Scientist: The surface this antibody covers takes in a short helix, neighbouring strands and loops, and the C-terminal tail of a molybdopterin synthase sulfur carrier subunit from a Flavobacteriaceae bacterium.

The target is: MKVEIRFFGQLIDKLGLAVYELEVSVLKFEAVRDGIEQAFPALKSMSYQLAQNNAIIEGETALDQSAIDVFPPFSGG

The starting Fv is: VH: QVQLVQSGAEVKKPGSSVKVSCKASGGTYSFYEVSWVRQAPGQGLEWMGGIILKLGQTNYAQKFQGRVTITADESTSTAYMELSSLRSEDTAVYYCARYPDPDEEDSSDYGRGKHIWGQGTTVTVSS VL: QSALTQPASVSASPGQSITISCTGTSSDVELLDFVSWYQQHPGKAPKLLIFDVSKRPSGVSHRFSGSKSGNTASLTISGLQAEDEADYYCASNNKNAREVFGTGTKVTVL

Predicted complex (target, then binder):
Amino acid sequence: MKVEIRFFGQLIDKLGLAVYELEVSVLKFEAVRDGIEQAFPALKSMSYQLAQNNAIIEGETALDQSAIDVFPPFSGG
Amino acid sequence: QVQLVQSGAEVKKPGSSVKVSCKASGGTYSFYEVSWVRQAPGQGLEWMGGIILKLGQTNYAQKFQGRVTITADESTSTAYMELSSLRSEDTAVYYCARYPDPDEEDSSDYGRGKHIWGQGTTVTVSS
Amino acid sequence: QSALTQPASVSASPGQSITISCTGTSSDVELLDFVSWYQQHPGKAPKLLIFDVSKRPSGVSHRFSGSKSGNTASLTISGLQAEDEADYYCASNNKNAREVFGTGTKVTVL
Repeated sequence: MKVEIRFFGQLIDKLGLAVYELEVSVLKFEAVRDGIEQAFPALKSMSYQLAQNNAIIEGETALDQSAIDVFPPFSGG
Repeated sequence: QVQLVQSGAEVKKPGSSVKVSCKASGGTYSFYEVSWVRQAPGQGLEWMGGIILKLGQTNYAQKFQGRVTITADESTSTAYMELSSLRSEDTAVYYCARYPDPDEEDSSDYGRGKHIWGQGTTVTVSS
Repeated sequence: QSALTQPASVSASPGQSITISCTGTSSDVELLDFVSWYQQHPGKAPKLLIFDVSKRPSGVSHRFSGSKSGNTASLTISGLQAEDEADYYCASNNKNAREVFGTGTKVTVL
């Protein structure tokens, strides 16, 4: 299955891209998190949040095919 | 050119509240985050809190938890910071700052140094 | 929230180089992955000089450079000029995703 990942703010600066197509075997939080961190190892040591449909993804929630947003920690302006 | 324009200076009495506005205008960037930072006279910068606009999710510095409320009205591109139970030590310049969303049509400068600051709002708390 | 510690002041003559340190003092700020540096002249809003540890926004002089080692980030100003006299702040995040500013450094050009 393919899902679009969108990075925001300081994550774009760190990773060098804003959008990534992720392939996962199942649309679940852990599979998406693990897939993202395998593609971008730098994220393993960083704080970030995953969201879908403008809601934070928590626990073992089943996800839909909508894009997944990745938010960094708050930055000062 | 995106600008953040804040509401004007305020003089307040102890125990009252202040609500400062921050309006974004003049640009094509959207914003994912608004942060509020204050600076008391002769002091350093102090982060108060922020909001992730798409989520409506707020996070506040522990020092201000319970006294600060950050909101946004996306229809007017305006964010607000309200500080209650004002004391004399709340006298400061209050800044808003925004970090833009990625702009797919302008891929050359995603997030890179696009921190936008408002001009500051002086709040004076005196009896 | 934990502070990032900076020297209170640094001074040097025009043309010299200075380095301002920014050190996390607790486990809450030991991750310096998103270090920013700001310059602030009196009466002005802060201006971003460095983001993502070492990157310069467009229009910022190459005289400003940033680095990190361990739990310490550094801003270096080379070829010091009179207009560099200002306050300088680092910023990063604690592990609770909250912004933290350093204690600030006043730079004086002699």

Colleague: We number residues sequentially along each chain. Every structure and binding outcome here is a prediction from modelled complexes, with nothing measured.

Scientist: What happens with methionine in place of heavy-chain Lys54 and tryptophan in place of light-chain Asn93?

Colleague: The mutant ranks lower. Lys54 forms a salt bridge with target Asp69, and Asn93 hydrogen-bonds to the target's Phe74 backbone. Losing either could matter, but the mutant's placement is too uncertain to say.

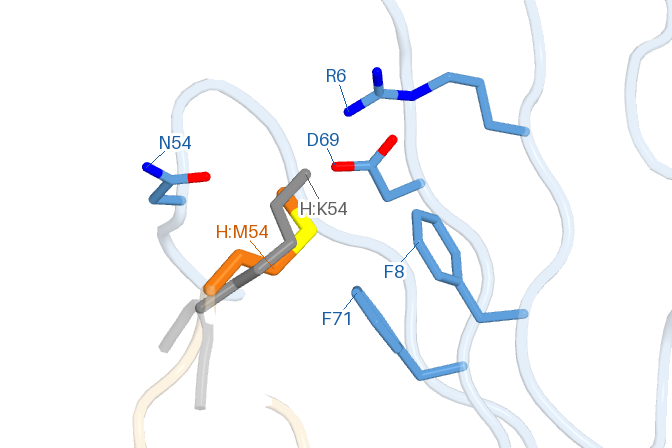
Methionine in place of heavy-chain Lys54 near target Phe8 and Asp69, with the old side chain gray, the new orange and target residues blue. In every panel, a dashed line is a polar contact in that particular model; a bond that most other predictions lack is treated as absent in the text.

Scientist: And alanine in place of heavy-chain Ile52?

Colleague: Computed binding goes down sharply. Ile52 lies against target Phe71 and Phe74. No reliable complex emerges, but alanine is probably too short to fill that greasy space.

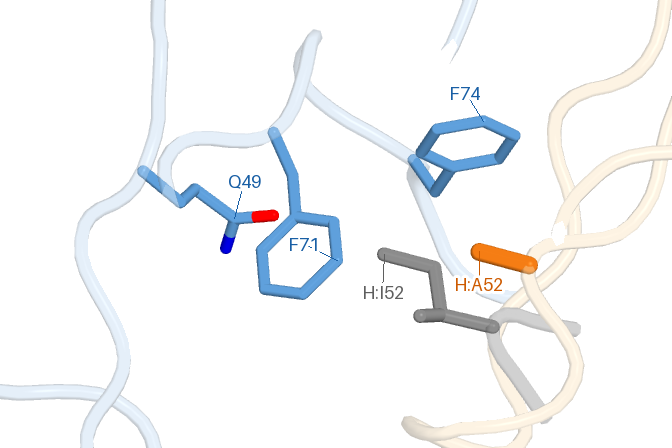
Alanine in place of heavy-chain Ile52, near target Phe71 and Phe74.

Scientist: What about tyrosine in place of light-chain Phe34, with glycine in place of light-chain Asp52?

Colleague: That ranks far lower, with no dependable pose. Phe34 touches target Gln10, Lys14, Met46 and Pro73, while Asp52 pairs with Lys14. Glycine cannot make that salt bridge, though neither mutation can be blamed alone.

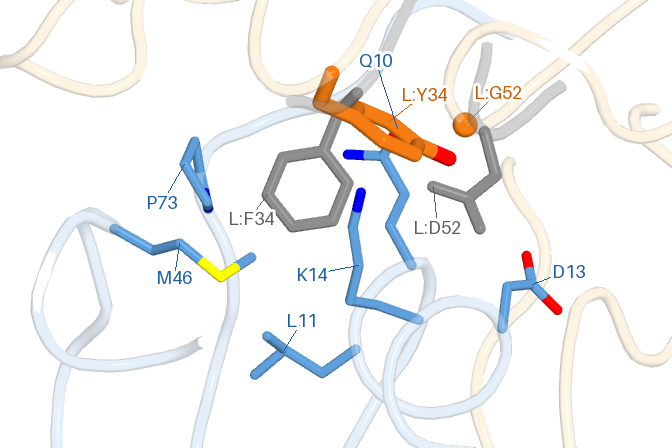
Tyrosine in place of light-chain Phe34 and glycine in place of Asp52, overlaid on the earlier pose near target Lys14 and Met46.

Scientist: Suppose we put phenylalanine in place of both heavy-chain Tyr32 and light-chain Asp52?

Colleague: Again computed binding goes far down. Tyr32, which covers target Phe8, Gly9, Phe71 and Pro72, loses only its hydroxyl, whereas position 52 again loses its charge. I suspect the salt bridge, but the docking is unresolved.

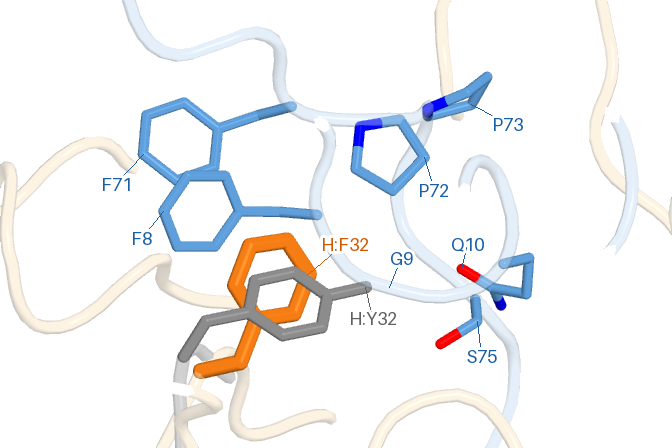
Phenylalanine in place of heavy-chain Tyr32, near target Phe8, Gly9, Phe71 and Pro72.

Scientist: How about tyrosine in place of light-chain Phe51?

Colleague: The ranking is essentially unchanged. Either ring rests against target Asp13, and the hydroxyl adds no evident bond, so we keep phenylalanine.

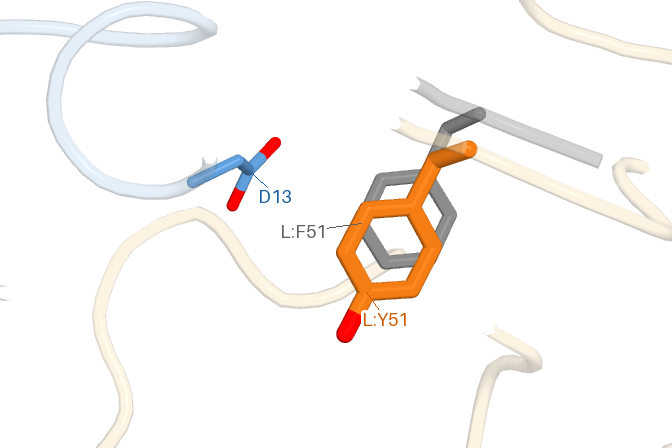
Tyrosine in place of light-chain Phe51, beside target Asp13.

Scientist: And serine in place of heavy-chain Gly50, with glycine in place of light-chain Phe34?

Colleague: This mutant ranks much lower. Gly50 just grazes target Phe74, so serine might crowd it, while removing the Phe34 ring probably leaves a gap by target Met46 and Pro73. The model offers no trustworthy arrangement to check.

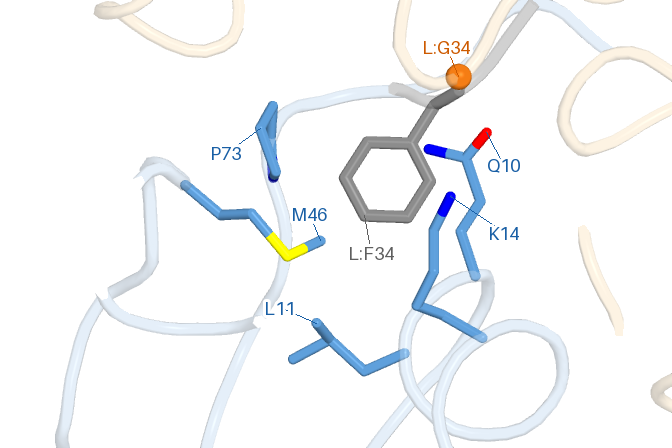
Glycine in place of light-chain Phe34, overlaid on the earlier pose near target Met46 and Pro73.

Scientist: What comes of asparagine in place of heavy-chain Asp101 and threonine in place of light-chain Glu99?

Colleague: Computed binding holds about level, and neither is kept. Position 101 only brushes target Phe8 either way. Threonine preserves glutamate's hydrogen bond to the target's Gly76 backbone and adds another to Phe74's, so the charge seems dispensable.

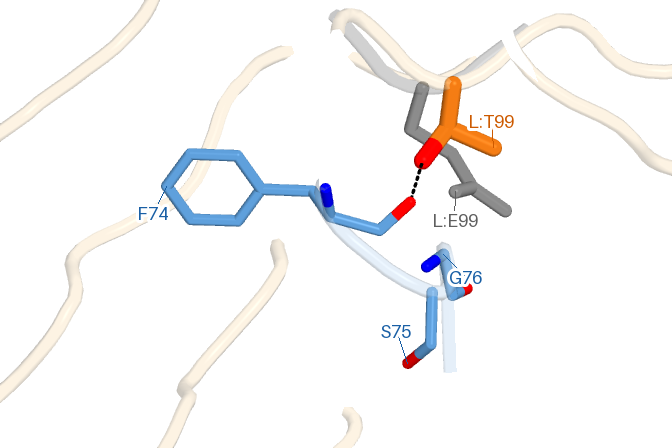
Threonine in place of light-chain Glu99, beside target Phe74, Ser75 and Gly76.

Scientist: What about methionine in place of heavy-chain Tyr32 and asparagine in place of heavy-chain His115?

Colleague: It ranks lower. Both mutations remove rings, one against target Phe8 and Phe71, the other against the terminal Gly77. The replacements may fit less snugly, although their positions are uncertain.

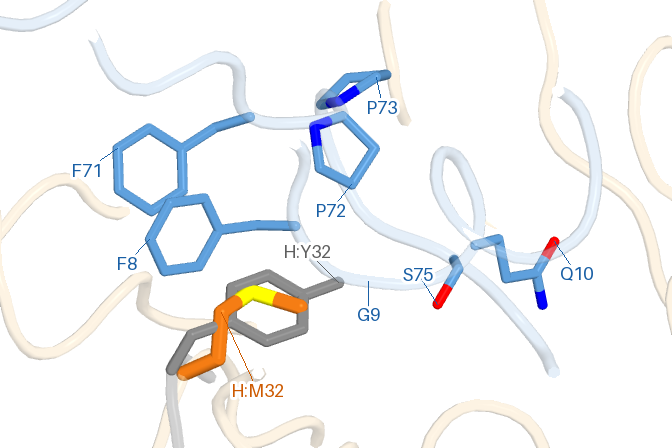
Methionine in place of heavy-chain Tyr32, near target Phe8 and Phe71.

Scientist: And in the light chain, histidine in place of Ala97 with alanine in place of Glu99?

Colleague: Computed binding goes up greatly, making this the best design so far. His97 retains alanine's Pro73 contact and backbone bond to Phe74, and also reaches target Ser47, Tyr48 and Gln49. Ala99 gives up the Gly76 bond but nestles against Phe74. Wider coverage and less crowding of the tail could both contribute.

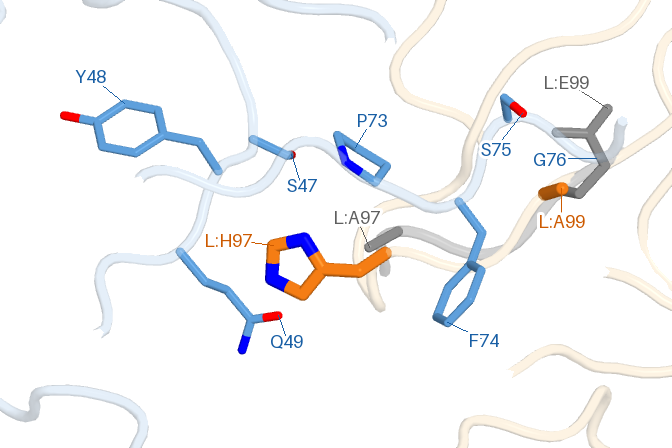
Histidine in place of light-chain Ala97 and alanine in place of Glu99, near target Ser47 to Gln49 and Pro73 to Gly76.

Scientist: Building on that, how do phenylalanine in place of heavy-chain Tyr32 and histidine in place of light-chain Phe34 fare?

Colleague: They rank lower together. Phe32 still covers target Phe8 and Gly9. His34 hydrogen-bonds to target Lys14 and Ser45 but abandons Gln10, Leu11, Pro72 and Pro73, suggesting that polar bonds don't repay the lost packing.

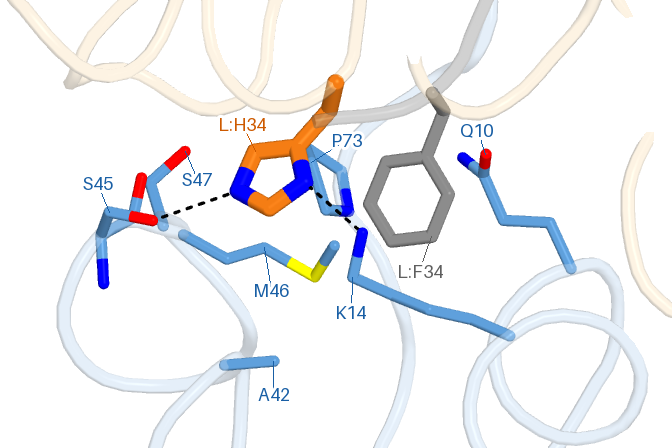
Histidine in place of light-chain Phe34, near target Lys14, Ser45, Met46 and Pro73.

Scientist: And tyrosine in place of heavy-chain Asn59, with glutamine in place of heavy-chain Arg112?

Colleague: This pair ranks higher, and both are carried forward. Tyr59 keeps asparagine's contact with target Phe74 and extends to Gln49, touching and hydrogen-bonding to it. Position 112 hardly meets target Asp13 before or after, so tyrosine is the likelier contributor.

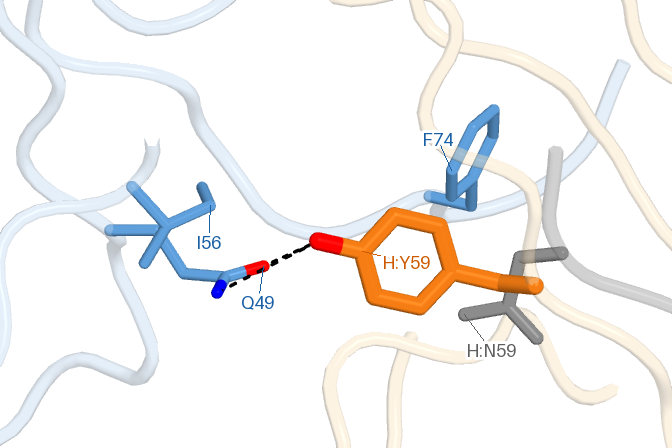
Tyrosine in place of heavy-chain Asn59, near target Gln49 and Phe74.

Scientist: What about aspartate in place of heavy-chain Gly50 and tyrosine in place of light-chain Phe51?

Colleague: Computed binding goes down steeply. Heavy-chain Glu33, Ile52 and Tyr59 all lose hold of target Phe74, and Tyr51 only skims Asp13. That tyrosine alone is neutral in the starting design, so I suspect the aspartate, a charge beside a hydrophobic ring.

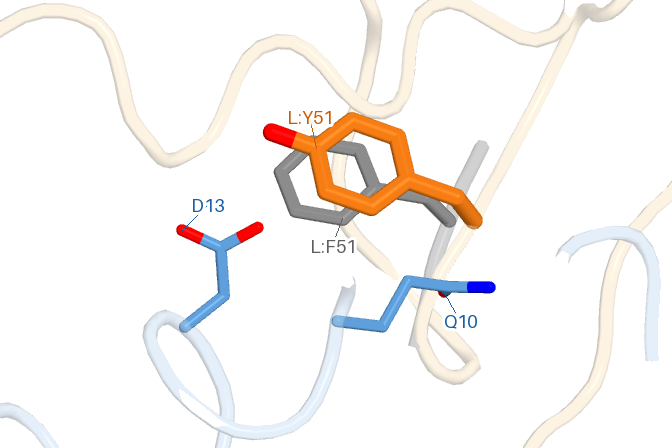
Tyrosine in place of light-chain Phe51, near target Gln10 and Asp13.

Scientist: And just asparagine in place of heavy-chain Glu33?

Colleague: The mutant ranks higher and becomes the best design so far. Both side chains touch target Phe74, so that contact doesn't explain it. Elsewhere, light-chain Ser92 gains a backbone bond to target Ser75, and heavy-chain Ser35 meets Gly77. A shorter, neutral residue may let the tail settle better.

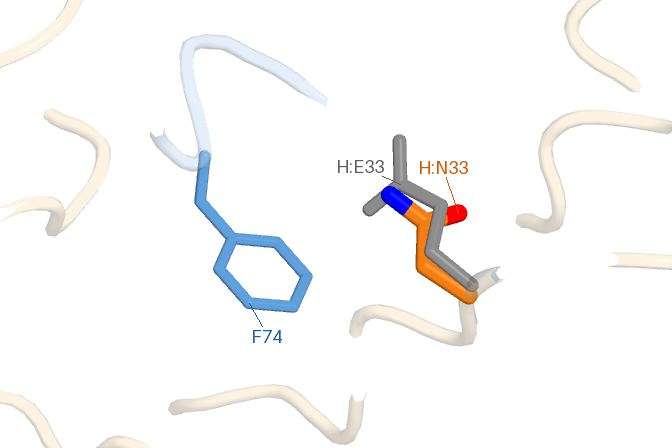
Asparagine in place of heavy-chain Glu33, beside target Phe74.

Scientist: What happens with glutamine in place of light-chain Asp33 and tyrosine in place of light-chain Ser92?

Colleague: It ranks far lower. Gln33 loses aspartate's contact with target Met46 and its bond to the Ser47 backbone. Tyr92 loses the Ser75 bond and finds no lasting partner. Heavy-chain contacts with target Gly77 also disappear, so the bulky ring may displace the tail.

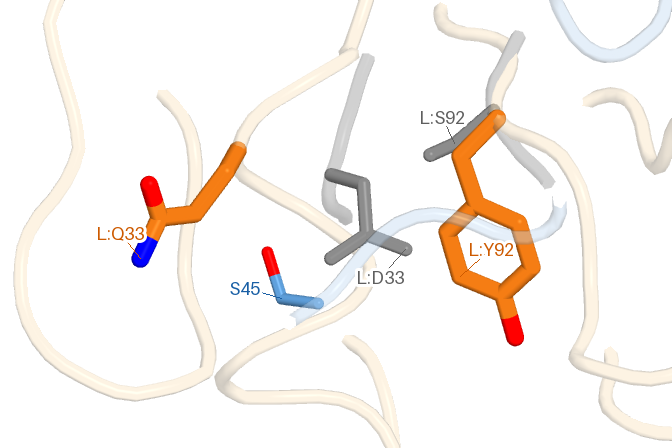
Glutamine in place of light-chain Asp33 and tyrosine in place of Ser92, with the old binder overlaid on the new pose near target Ser45.

Scientist: How about tyrosine in place of both heavy-chain Gly113 and light-chain Phe34?

Colleague: Computed binding goes up, and we keep both. Gly113 merely brushes target Asp13, whereas Tyr113 leans on Gln10. Tyr34 lets go of target Lys14 but preserves phenylalanine's other packing and hydrogen-bonds to the Ser47 backbone. Either could help. Its earlier poor showing may therefore reflect the accompanying loss of light-chain Asp52, though the background differs.

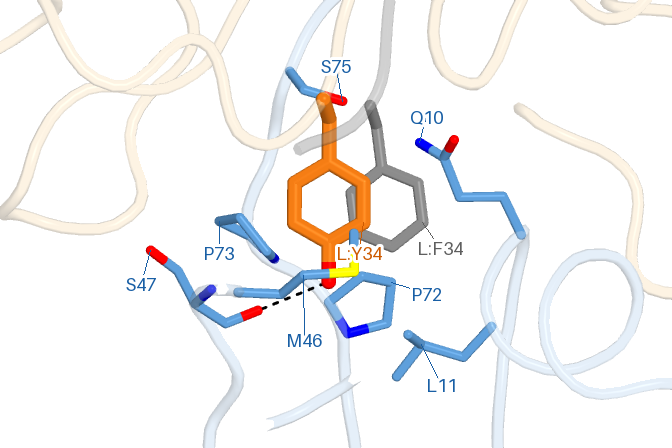
Tyrosine in place of light-chain Phe34, near target Gln10, Met46, Ser47 and Pro73.

Scientist: And in the light chain, glutamate in place of Asp52 with threonine in place of Ala99?

Colleague: That mutant ranks much lower. Glu52 keeps the charge yet loses the salt bridge to target Lys14, so length seems to matter. Thr99 still bonds to target Phe74 but no longer lies snugly against it or Ser75. Threonine appears tolerable in the earlier mutant, so blame remains uncertain.

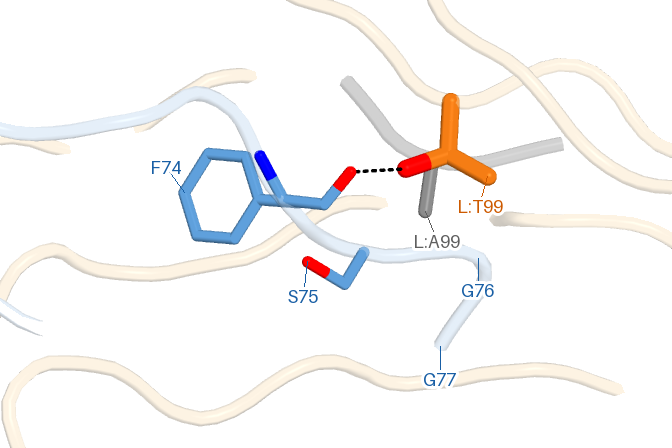
Threonine in place of light-chain Ala99, beside target Phe74 to Gly77.

Scientist: What about lysine in place of heavy-chain Tyr32 and glycine in place of light-chain Ala99?

Colleague: Computed binding goes down heavily. Lys32 scarcely reaches target Phe8 and leaves Gly9, Phe71 and Pro72, while Gly99 loses alanine's hold on Phe74 through Gly76. Both remove nonpolar surface, and either could be responsible.

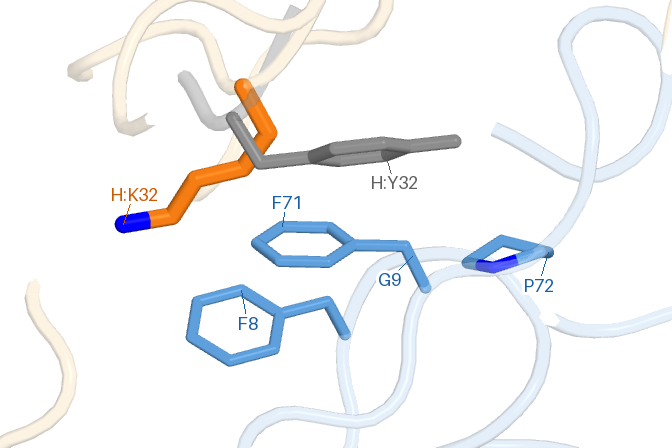
Lysine in place of heavy-chain Tyr32, near target Phe8, Gly9, Phe71 and Pro72.

Scientist: Which design comes out best overall?

Colleague: The one combining heavy-chain Asn33, Tyr59, Gln112 and Tyr113 with light-chain Tyr34, His97 and Ala99. It ranks far higher than the start, with a confidently predicted interface.

Its sequences are: VH: QVQLVQSGAEVKKPGSSVKVSCKASGGTYSFYNVSWVRQAPGQGLEWMGGIILKLGQTYYAQKFQGRVTITADESTSTAYMELSSLRSEDTAVYYCARYPDPDEEDSSDYGQYKHIWGQGTTVTVSS VL: QSALTQPASVSASPGQSITISCTGTSSDVELLDYVSWYQQHPGKAPKLLIFDVSKRPSGVSHRFSGSKSGNTASLTISGLQAEDEADYYCASNNKNHRAVFGTGTKVTVL

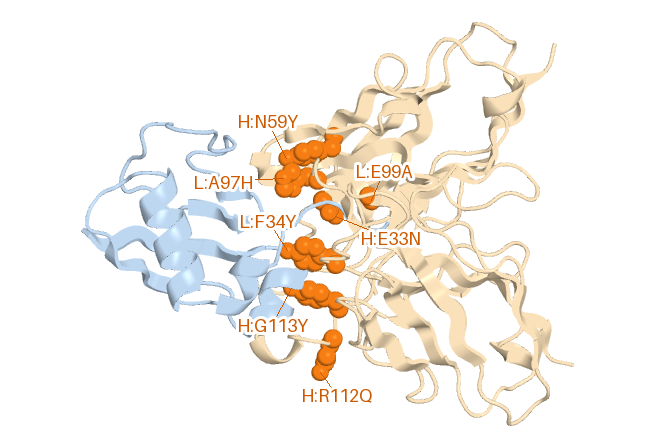
The final complex, with the target pale blue, the binder pale orange and side chains that differ from the start as orange spheres.

Scientist: So what does this target want from a binder?

Colleague: The predictions favor hydrophobic cover for its exposed rings: heavy-chain Tyr32 over Phe8 and Phe71, Ile52 against Phe71 and Phe74, and Tyr59 between Phe74 and Gln49. They favor light-chain Tyr34 and His97 spanning from target Pro73 toward Ser47 and Gln49, and heavy-chain Tyr113 against Gln10. Light-chain Asp52 and heavy-chain Lys54 supply the charges opposite target Lys14 and Asp69.

Around the target's tail, they favor compact, neutral residues: heavy-chain Asn33 and Gly50, and light-chain Ser92 and Ala99. They argue against adding charge beside Phe74, crowding the tail, shortening heavy-chain Ile52 or replacing light-chain Asp52. Most of these preferences come from paired mutations, so the evidence for individual residues is firmest at heavy-chain positions 33 and 52.